# Substitutions in a minibinder against GldH

The target is the gliding motility lipoprotein GldH from Saprospiraceae, or possibly one domain of it. The site combines a patch of strands with neighboring loops, offering aromatic, polar and charged side chains.

Target sequence: MIRAAFIAFTFLLTLSACDRGVLVSEKWKWKDQQWINGDKKSFVMEALDTTTVYQMDIQLSHEETYKYQNLYIKTLTKYPSGKEVSSVTSLELINEDGSWAGDKGEGGRKVDIPLQHRFTFPEVGSYTWSVEPFMRVDTVEGINSLKVVCRQVKE

Starting minibinder, 90 residues: MIELEKLISGVFPEEIKERARKLFKEFQEKIKDREFSEDNEEEVEEELEKYIREGFKERGIDLSSFEFEEILQMGWVYIKIFLKEKENNQ

Predicted complex (target, then binder):
């Protein structure tokens, strides 16, 4: 009874915590502003059907002293079937005029970057999504935080 | 998977971007049959760096150290993706 009620209550709270079609919202912070090569951040997404349309957005916070115009990231998606798909994406941090794209925040710049505009999950089940830096250097300096949100959009 | 034009990012004169694209493709051809491993990754990176540096010098294009590091970063990402894709297609 108590354990079954706790599981049901936890499941209900999880559903209630999903703000208007938010499937997942995860955030990681680096106290020393160093994101080390190979440091994967990951989460699980549960796809209930193959027709609901989602979007995935990233919010990156970086120091004013960040020394590149972009941040390359490698993402890996593990499908319920065990299929793995990886991609390399450039997170653009500079406007065309050479100024930082982000707004002031978290002691530096905070930039919102659409990662995938509209997509569906090709399989029902649990997907593991992960991200790591894909830069030539072993340590990416000047990274404060990374937030990833996957949310439902209307068709 | 990744197109060279989409890979080259940031604010650069078009002349520099066009030169970088050509150098990356030329280097890709140079190494297309080379096996890639943890043992030779540093060697390939050093060769790429030299190829890019000499390729811009050949055209009389003087890159700042900042500009060079950005271009080298882009070139390395391009080559690493190419080698990964070649490995996966075997």
């Amino acid at each position: 009874m108590i354990r079954a009620a706790f599981i049901a209550f936890t499941f209900l709270l999880t559903l209630s915590a999903c703000d208007r079609g938010v499937l997942v919202s995860e955030k990681w912070k680096w106290k020393d502003q160093q994101w080390i090569n190979g440091d994967k951040k990951s989460f699980v997404m549960e796809a209930l059907d193959t027709t609901t349309v989602y979007q995935m957005d990233i919010q990156l916070s970086h120091e004013e002293t960040y020394k590149y115009q972009n941040l390359y990231i490698k993402t890996l998606t593990k499908y319920p079937s065990g299929k793995e798909v990886s991609s390399v994406t450039s997170l653009e941090l500079i406007n065309e005029d050479g100024s930082w794209a982000g707004d002031k925040g978290e002691g530096g710049r905070k930039v919102d970057i659409p990662l995938q505009h509209r997509f569906t999950f090709p399989e029902v089940g649990s997907y593991t999504w992960s991200v790591e830096p894909f830069m030539r250097v072993d340590t990416v300096e000047g990274i404060n935080s990374l937030k990833v949100v996957c949310r439902q959009v209307k068709e | 998977m990744i197109e060279l034009e989409k890979l080259i990012s940031g604010v650069f004169p078009e002349e520099i971007k066009e030169r970088a694209r050509k150098l990356f493709k030329e280097f890709q051809e140079k190494i297309k049959d080379r096996e890639f491993s943890e043992d030779n990754e540093e060697e390939v990176e050093e060769e790429l760096e030299k190829y890019i540096r000499e390729g811009f010098k050949e055209r009389g294009i003087d890159l700042s150290s900042f500009e060079f590091e950005e271009i080298l970063q882009m070139g390395w990402v391009y080559i690493k993706i190419f080698l990964k894709e070649k490995e996966n297609n075997q």

The target's strands contribute N70, Y72, V88 and E92, while its loops supply K67 to Q69, I94 to E96, G98 and F134 to R136. The binder meets them mainly with helix 3 and an N-terminal loop.

All structures and binding outcomes here are computed predictions, with no assay behind them. Each variant is compared with its parent, the best design so far. Residues belong to the binder unless marked as the target's.

## Variant 1

Changing L to V at position 72, Q to P at 73 and I to Y at 81 is predicted to be very damaging. In the parent, Q73 lies against target Y72, M135 and R136 and hydrogen-bonds to that arginine's backbone. Proline cannot offer this bond and may distort helix 3, though no reliable pose emerges to show which substitution is responsible.

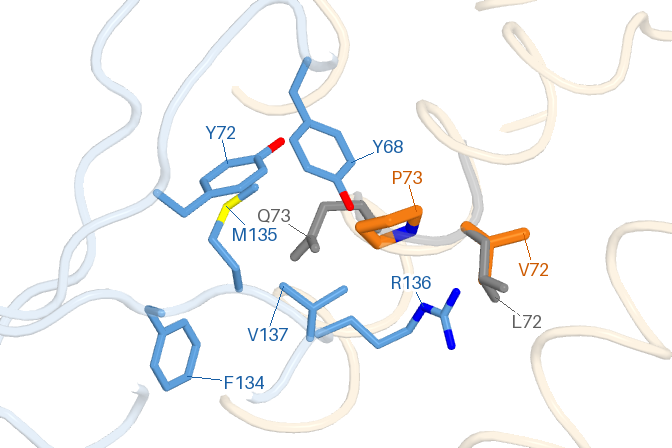
Q to P at 73 and L to V at 72, overlaid on the parent's pose, with old side chains gray, new ones orange and target residues, including Y72, M135 and R136, blue. Each close-up shows one of several predicted models, with close polar atoms joined by dashes; the text counts only contacts that most of the models share.

## Variant 2

With L to Q at position 7, S to T at 9 and I to F at 81, the design ranks worse. The parent's L7 and I81 cover target Y72 and V88 respectively, and S9 hydrogen-bonds to target N70 and E92. Added polarity or bulk may fit these strands poorly, but the new placement is uncertain.

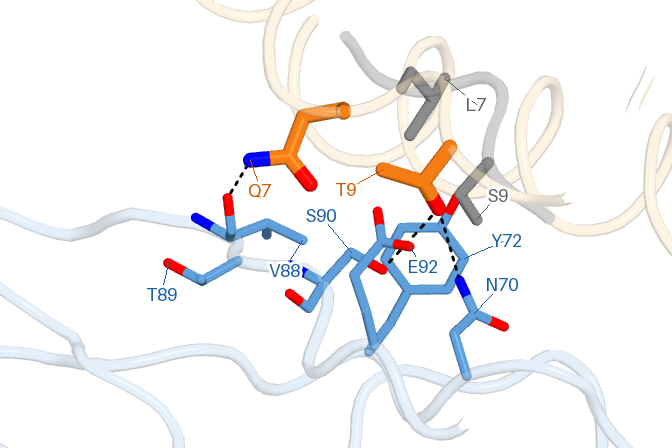
S to T at 9 and L to Q at 7, with target N70, Y72 and E92.

## Variant 3

E to Q at position 45, E to D at 70 and Q to E at 73 together rank far worse. No dependable pose results, yet the chemistry suggests costs: glutamine cannot keep E45's salt bridge to target R136, aspartate may fall short of the target Q69 backbone, and E73 puts charge into a closely packed spot.

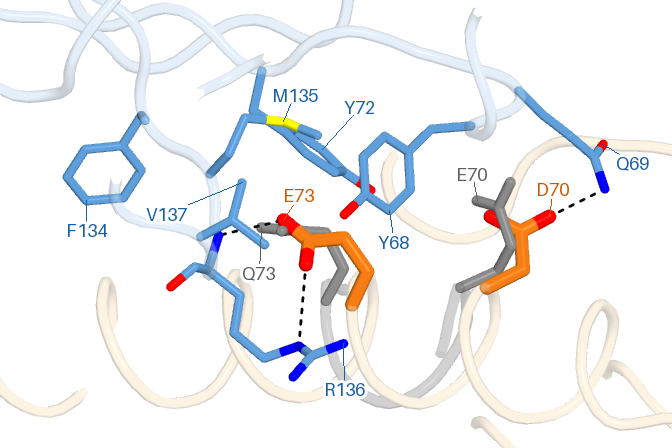
Q to E at 73 and E to D at 70, with target Y68, Q69 and R136.

## Variant 4

Substituting G to K at position 10, Q to E at 73 and K to M at 80 is predicted to be strongly damaging. In the parent, G10 only grazes the target and K80 rests on target F134. A second poor result with E73 casts suspicion on that charge, although it is never tested alone and the pose is unresolved.

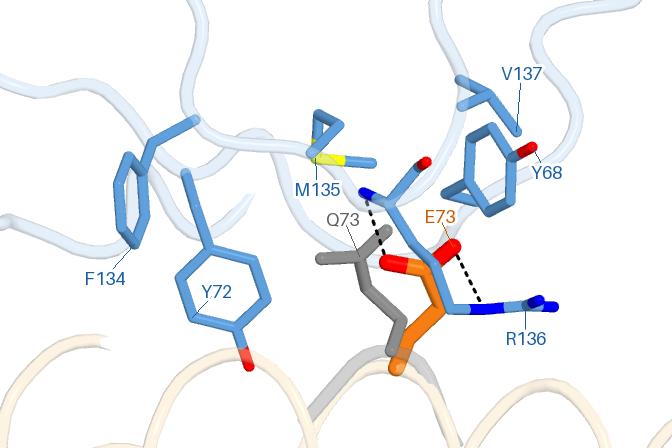
Q to E at 73, with target Y72, M135 and R136.

## Variant 5

This variant takes E to F at position 69, W to A at 76 and V to T at 77, and ranks far worse. E69 had paired with target R136, W76 had leaned on it, and V77 had touched target Y72 and F134. Removing both charge and nonpolar surface plausibly explains why no convincing complex is found.

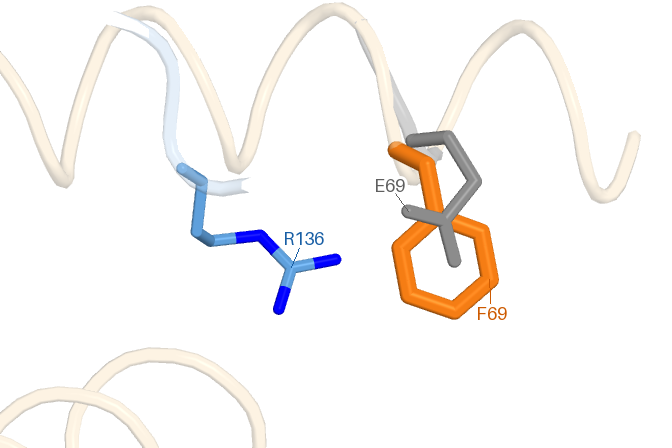
E to F at 69, overlaid on the parent's pose, with target R136.

## Variant 6

L to I at position 72, Q to N at 73 and V to I at 77 are predicted to be very damaging together. The original residues fit against target Y72 and the target's F134 to R136 stretch. Small changes of shape may upset that fit, but without a trustworthy pose the contacts cannot say which matters.

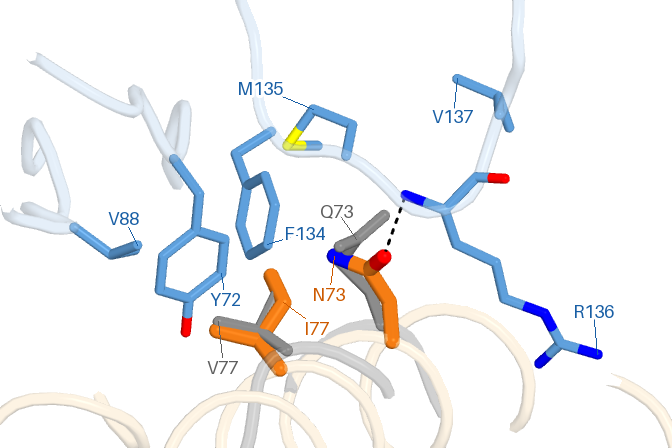
Q to N at 73 and V to I at 77, with target Y72, F134 and R136.

## Variant 7

The design ranks far worse with E to V at position 45, V to R at 77 and K to N at 80. Its placement is unclear. Arginine probably suits V77's niche against target Y72 and F134 badly, while the other substitutions remove a charge partner of target R136 and shorten a side chain lying on target F134.

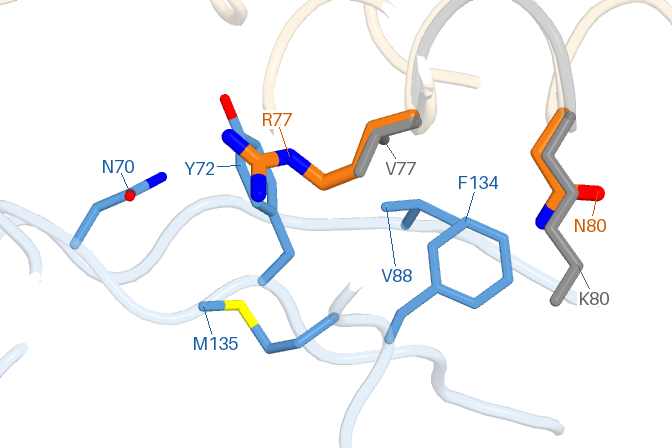
V to R at 77 and K to N at 80, overlaid on the parent's pose, with target Y72 and F134.

## Variant 8

Changing E to R at position 69, M to F at 74 and K to S at 80 also ranks far worse. Reversing E69's charge could turn attraction to target R136 into repulsion. The ring at 74 might crowd target Y72, and serine offers target F134 little surface, though the pose is too uncertain to check.

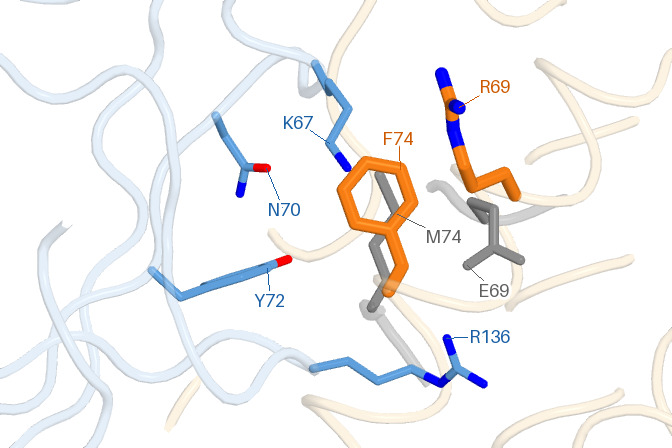
E to R at 69 and M to F at 74, with target Y72 and R136.

## Variant 9

F to Y at position 66, E to N at 70 and L to I at 72 are predicted to be advantageous, and this becomes the parent. Whereas F66 touched target K67, Y66 rests on target Q69 and hydrogen-bonds to it. Binder N70 keeps the bond to the target's backbone at Q69 and adds one at its K67, while I72 still meets target R136. The added hydrogen bonding is a likely reason, since an amide can both donate and accept.

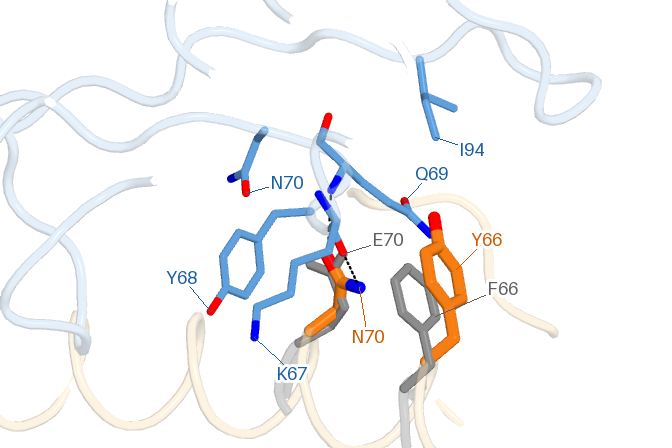
E to N at 70 and F to Y at 66, with target K67, Y68 and Q69.

## Variant 10

With F to N at position 12, E to L at 49 and Y to F at 66, the variant ranks worse. Target Q69 loses both F12's packing and Y66's hydrogen bond. The binder shifts, releasing V11 from target Q69, I94 and E96. New contacts, including a salt bridge from K17 to target E92, apparently do not compensate.

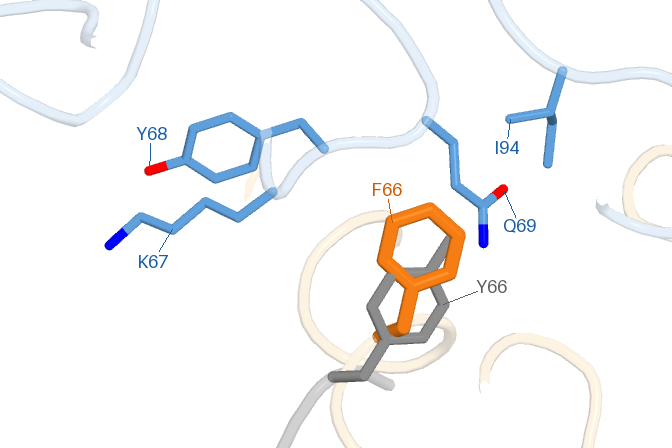
Y to F at 66, with target K67, Y68 and Q69.

## Variant 11

Pairing E to R at position 49 with Y to F at 66 is predicted to be severely damaging. R49 brings positive charge close to target R136, F66 lacks the hydroxyl that bonded to target Q69, and binder N70 loses its bond to target K67. Since variant 10 also carries F66, repulsion may explain the steeper fall here.

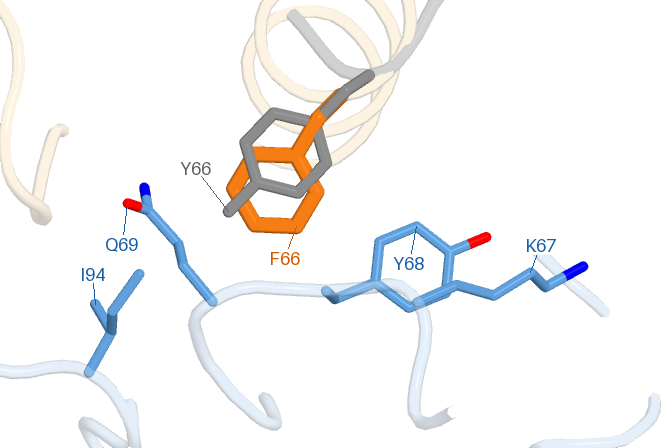
Y to F at 66, with target Q69 and its neighbors.

## Variant 12

I to Y at position 2, E to Y at 45 and K to V at 80 are predicted to be tolerated, ranking about level with the parent, which stays. Y2 adds a hydrogen bond to the target V88 backbone, and V80 still touches target F134. Target R136 loses salt bridges from positions 45 and 69 but gains one from E42, so gains and losses may cancel.

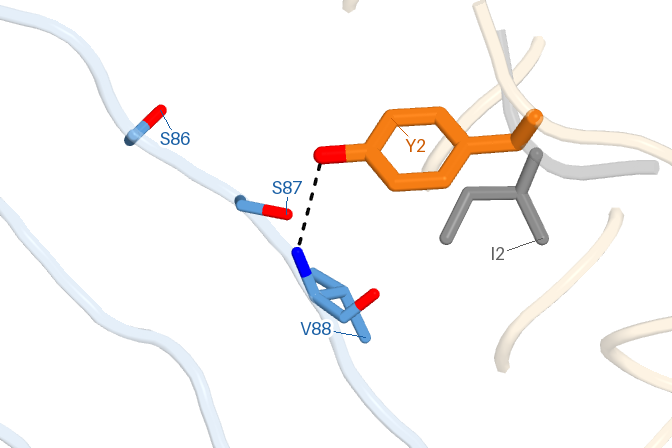
I to Y at 2, with target S86, S87 and V88.

## Variant 13

Substituting G to F at position 10, Q to R at 73 and M to A at 74 ranks far worse. There is no credible pose to inspect. Arginine at 73 would bring length and like charge beside target R136, and alanine would probably give up M74's contact with target Y72.

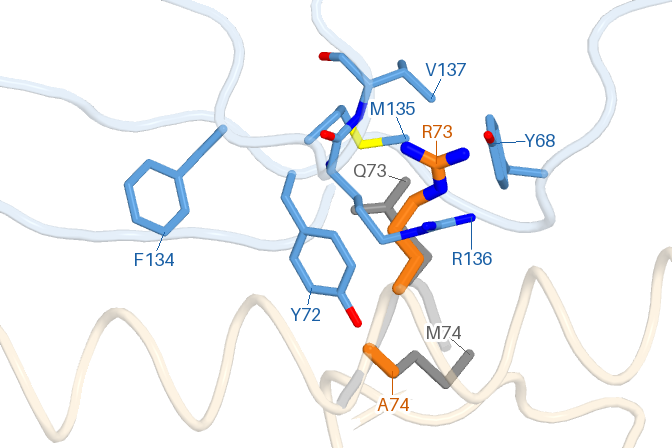
Q to R at 73 and M to A at 74, overlaid on the parent's pose, with target Y72 and R136.

## Variant 14

The design ranks better with S to K at position 9 and Q to N at 73, and both are carried forward. K9 lies against target E92, which serine only brushed, and their opposite charges may help. The shorter N73 preserves glutamine's packing and its bond to the target R136 backbone.

Both I72 and N73 have now appeared in improved designs. That points toward I77 as the trouble in variant 6, although the backgrounds differ.

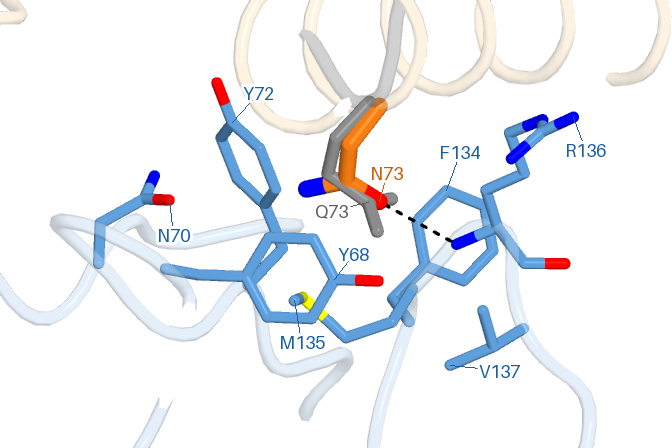
Q to N at 73, with target Y68, Y72, M135 and R136.

## Variant 15

L to T at position 7, E to M at 45 and S to D at 65 are predicted to be advantageous, giving a new parent. T7 keeps the backbone hydrogen bond to target Y72 without leucine's packing, M45 gives up the salt bridge to target R136, and D65 makes no lasting contact. These changes do not explain the gain, though W76 newly reaches target F134 and M135, which may contribute.

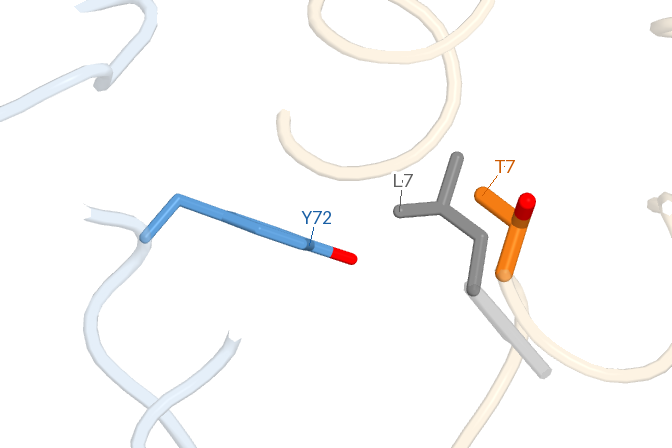
L to T at 7, with target Y72.

## Variant 16

K to R at position 6 with M to Q at 74 ranks far worse. Neither residue at 6 engages the target steadily. Q74 still meets target Y72, but a polar amide may suit that ring less well than methionine. W76 also leaves target F134 and M135, and K9 leaves target E92.

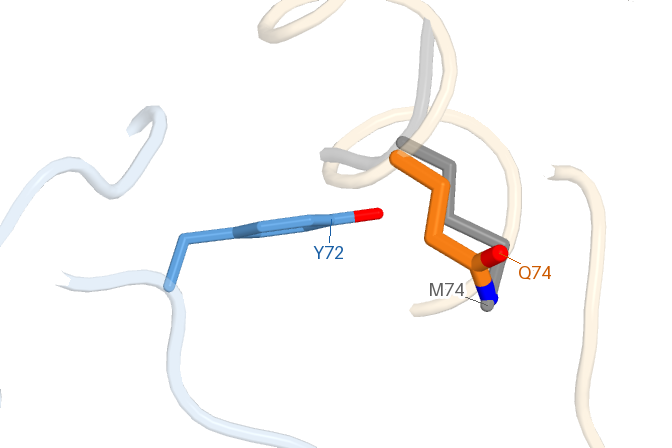
M to Q at 74, with target Y72.

## Variant 17

Changing V to N at position 11, E to D at 18 and I to A at 71 is predicted to be very damaging. V11 had bonded through its backbone to target Q69 and nestled against target I94 and E96, whereas N11 merely skims target D97 and G98. Y66's hydrogen bond and E69's salt bridge also disappear. Positions 18 and 71 have no persistent target contacts, though A71 could loosen the binder's own fold.

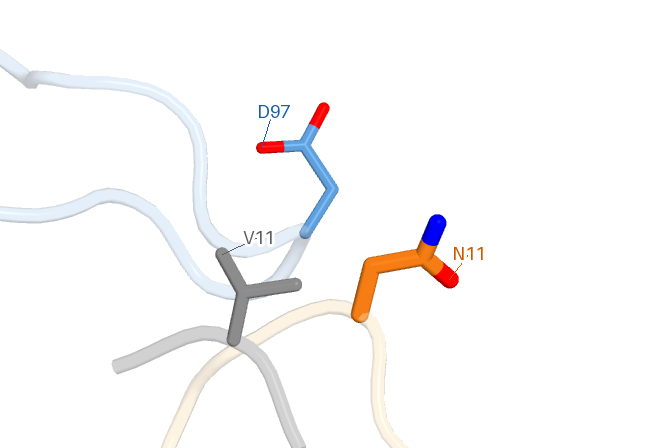
V to N at 11, with the parent overlaid on the new pose beside target D97.

## What this target wants from a binder

The best design is variant 15, which ranks far better than the start and has a confidently predicted interface. It carries T7, K9, M45, D65, Y66, N70, I72 and N73.

Final sequence: MIELEKTIKGVFPEEIKERARKLFKEFQEKIKDREFSEDNEEEVMEELEKYIREGFKERGIDLSDYEFENIINMGWVYIKIFLKEKENNQ

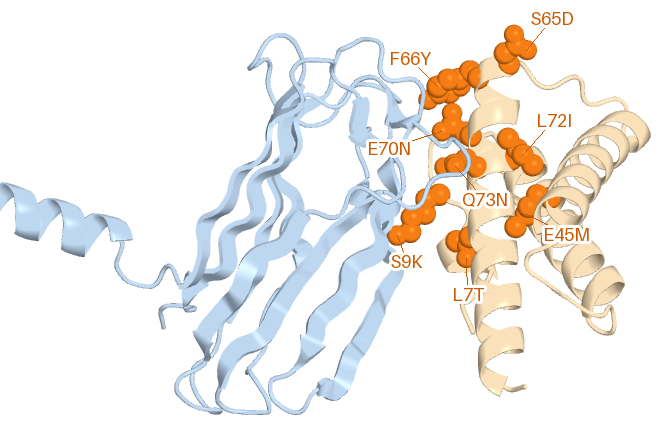
The final complex, with the target pale blue, the binder pale orange and side chains that differ from the start as orange spheres.

The predictions favor a helix that hydrogen-bonds to the target's loops: tyrosine at 66 for target Q69, and short neutral amides at 70 and 73 for the target's backbone at K67, Q69 and R136. Alongside, they favor nonpolar packing, with M74 and V77 on target Y72, W76 across target F134 to R136, I72 on target R136 and I81 on target V88. Acidic E49 and E69 pair with target R136, while the acid at 45 appears dispensable.

In the binder's loop, the favored arrangement has backbone bonds from positions 7 and 11, nonpolar side chains at 11 and 12, and K9 beside target E92.

The predictions argue against positive charge at 49 or 69, proline or charge at 73, polar residues at 11 or 74, and larger or polar ones at 77. Because every variant combines substitutions, each of these preferences remains an inference.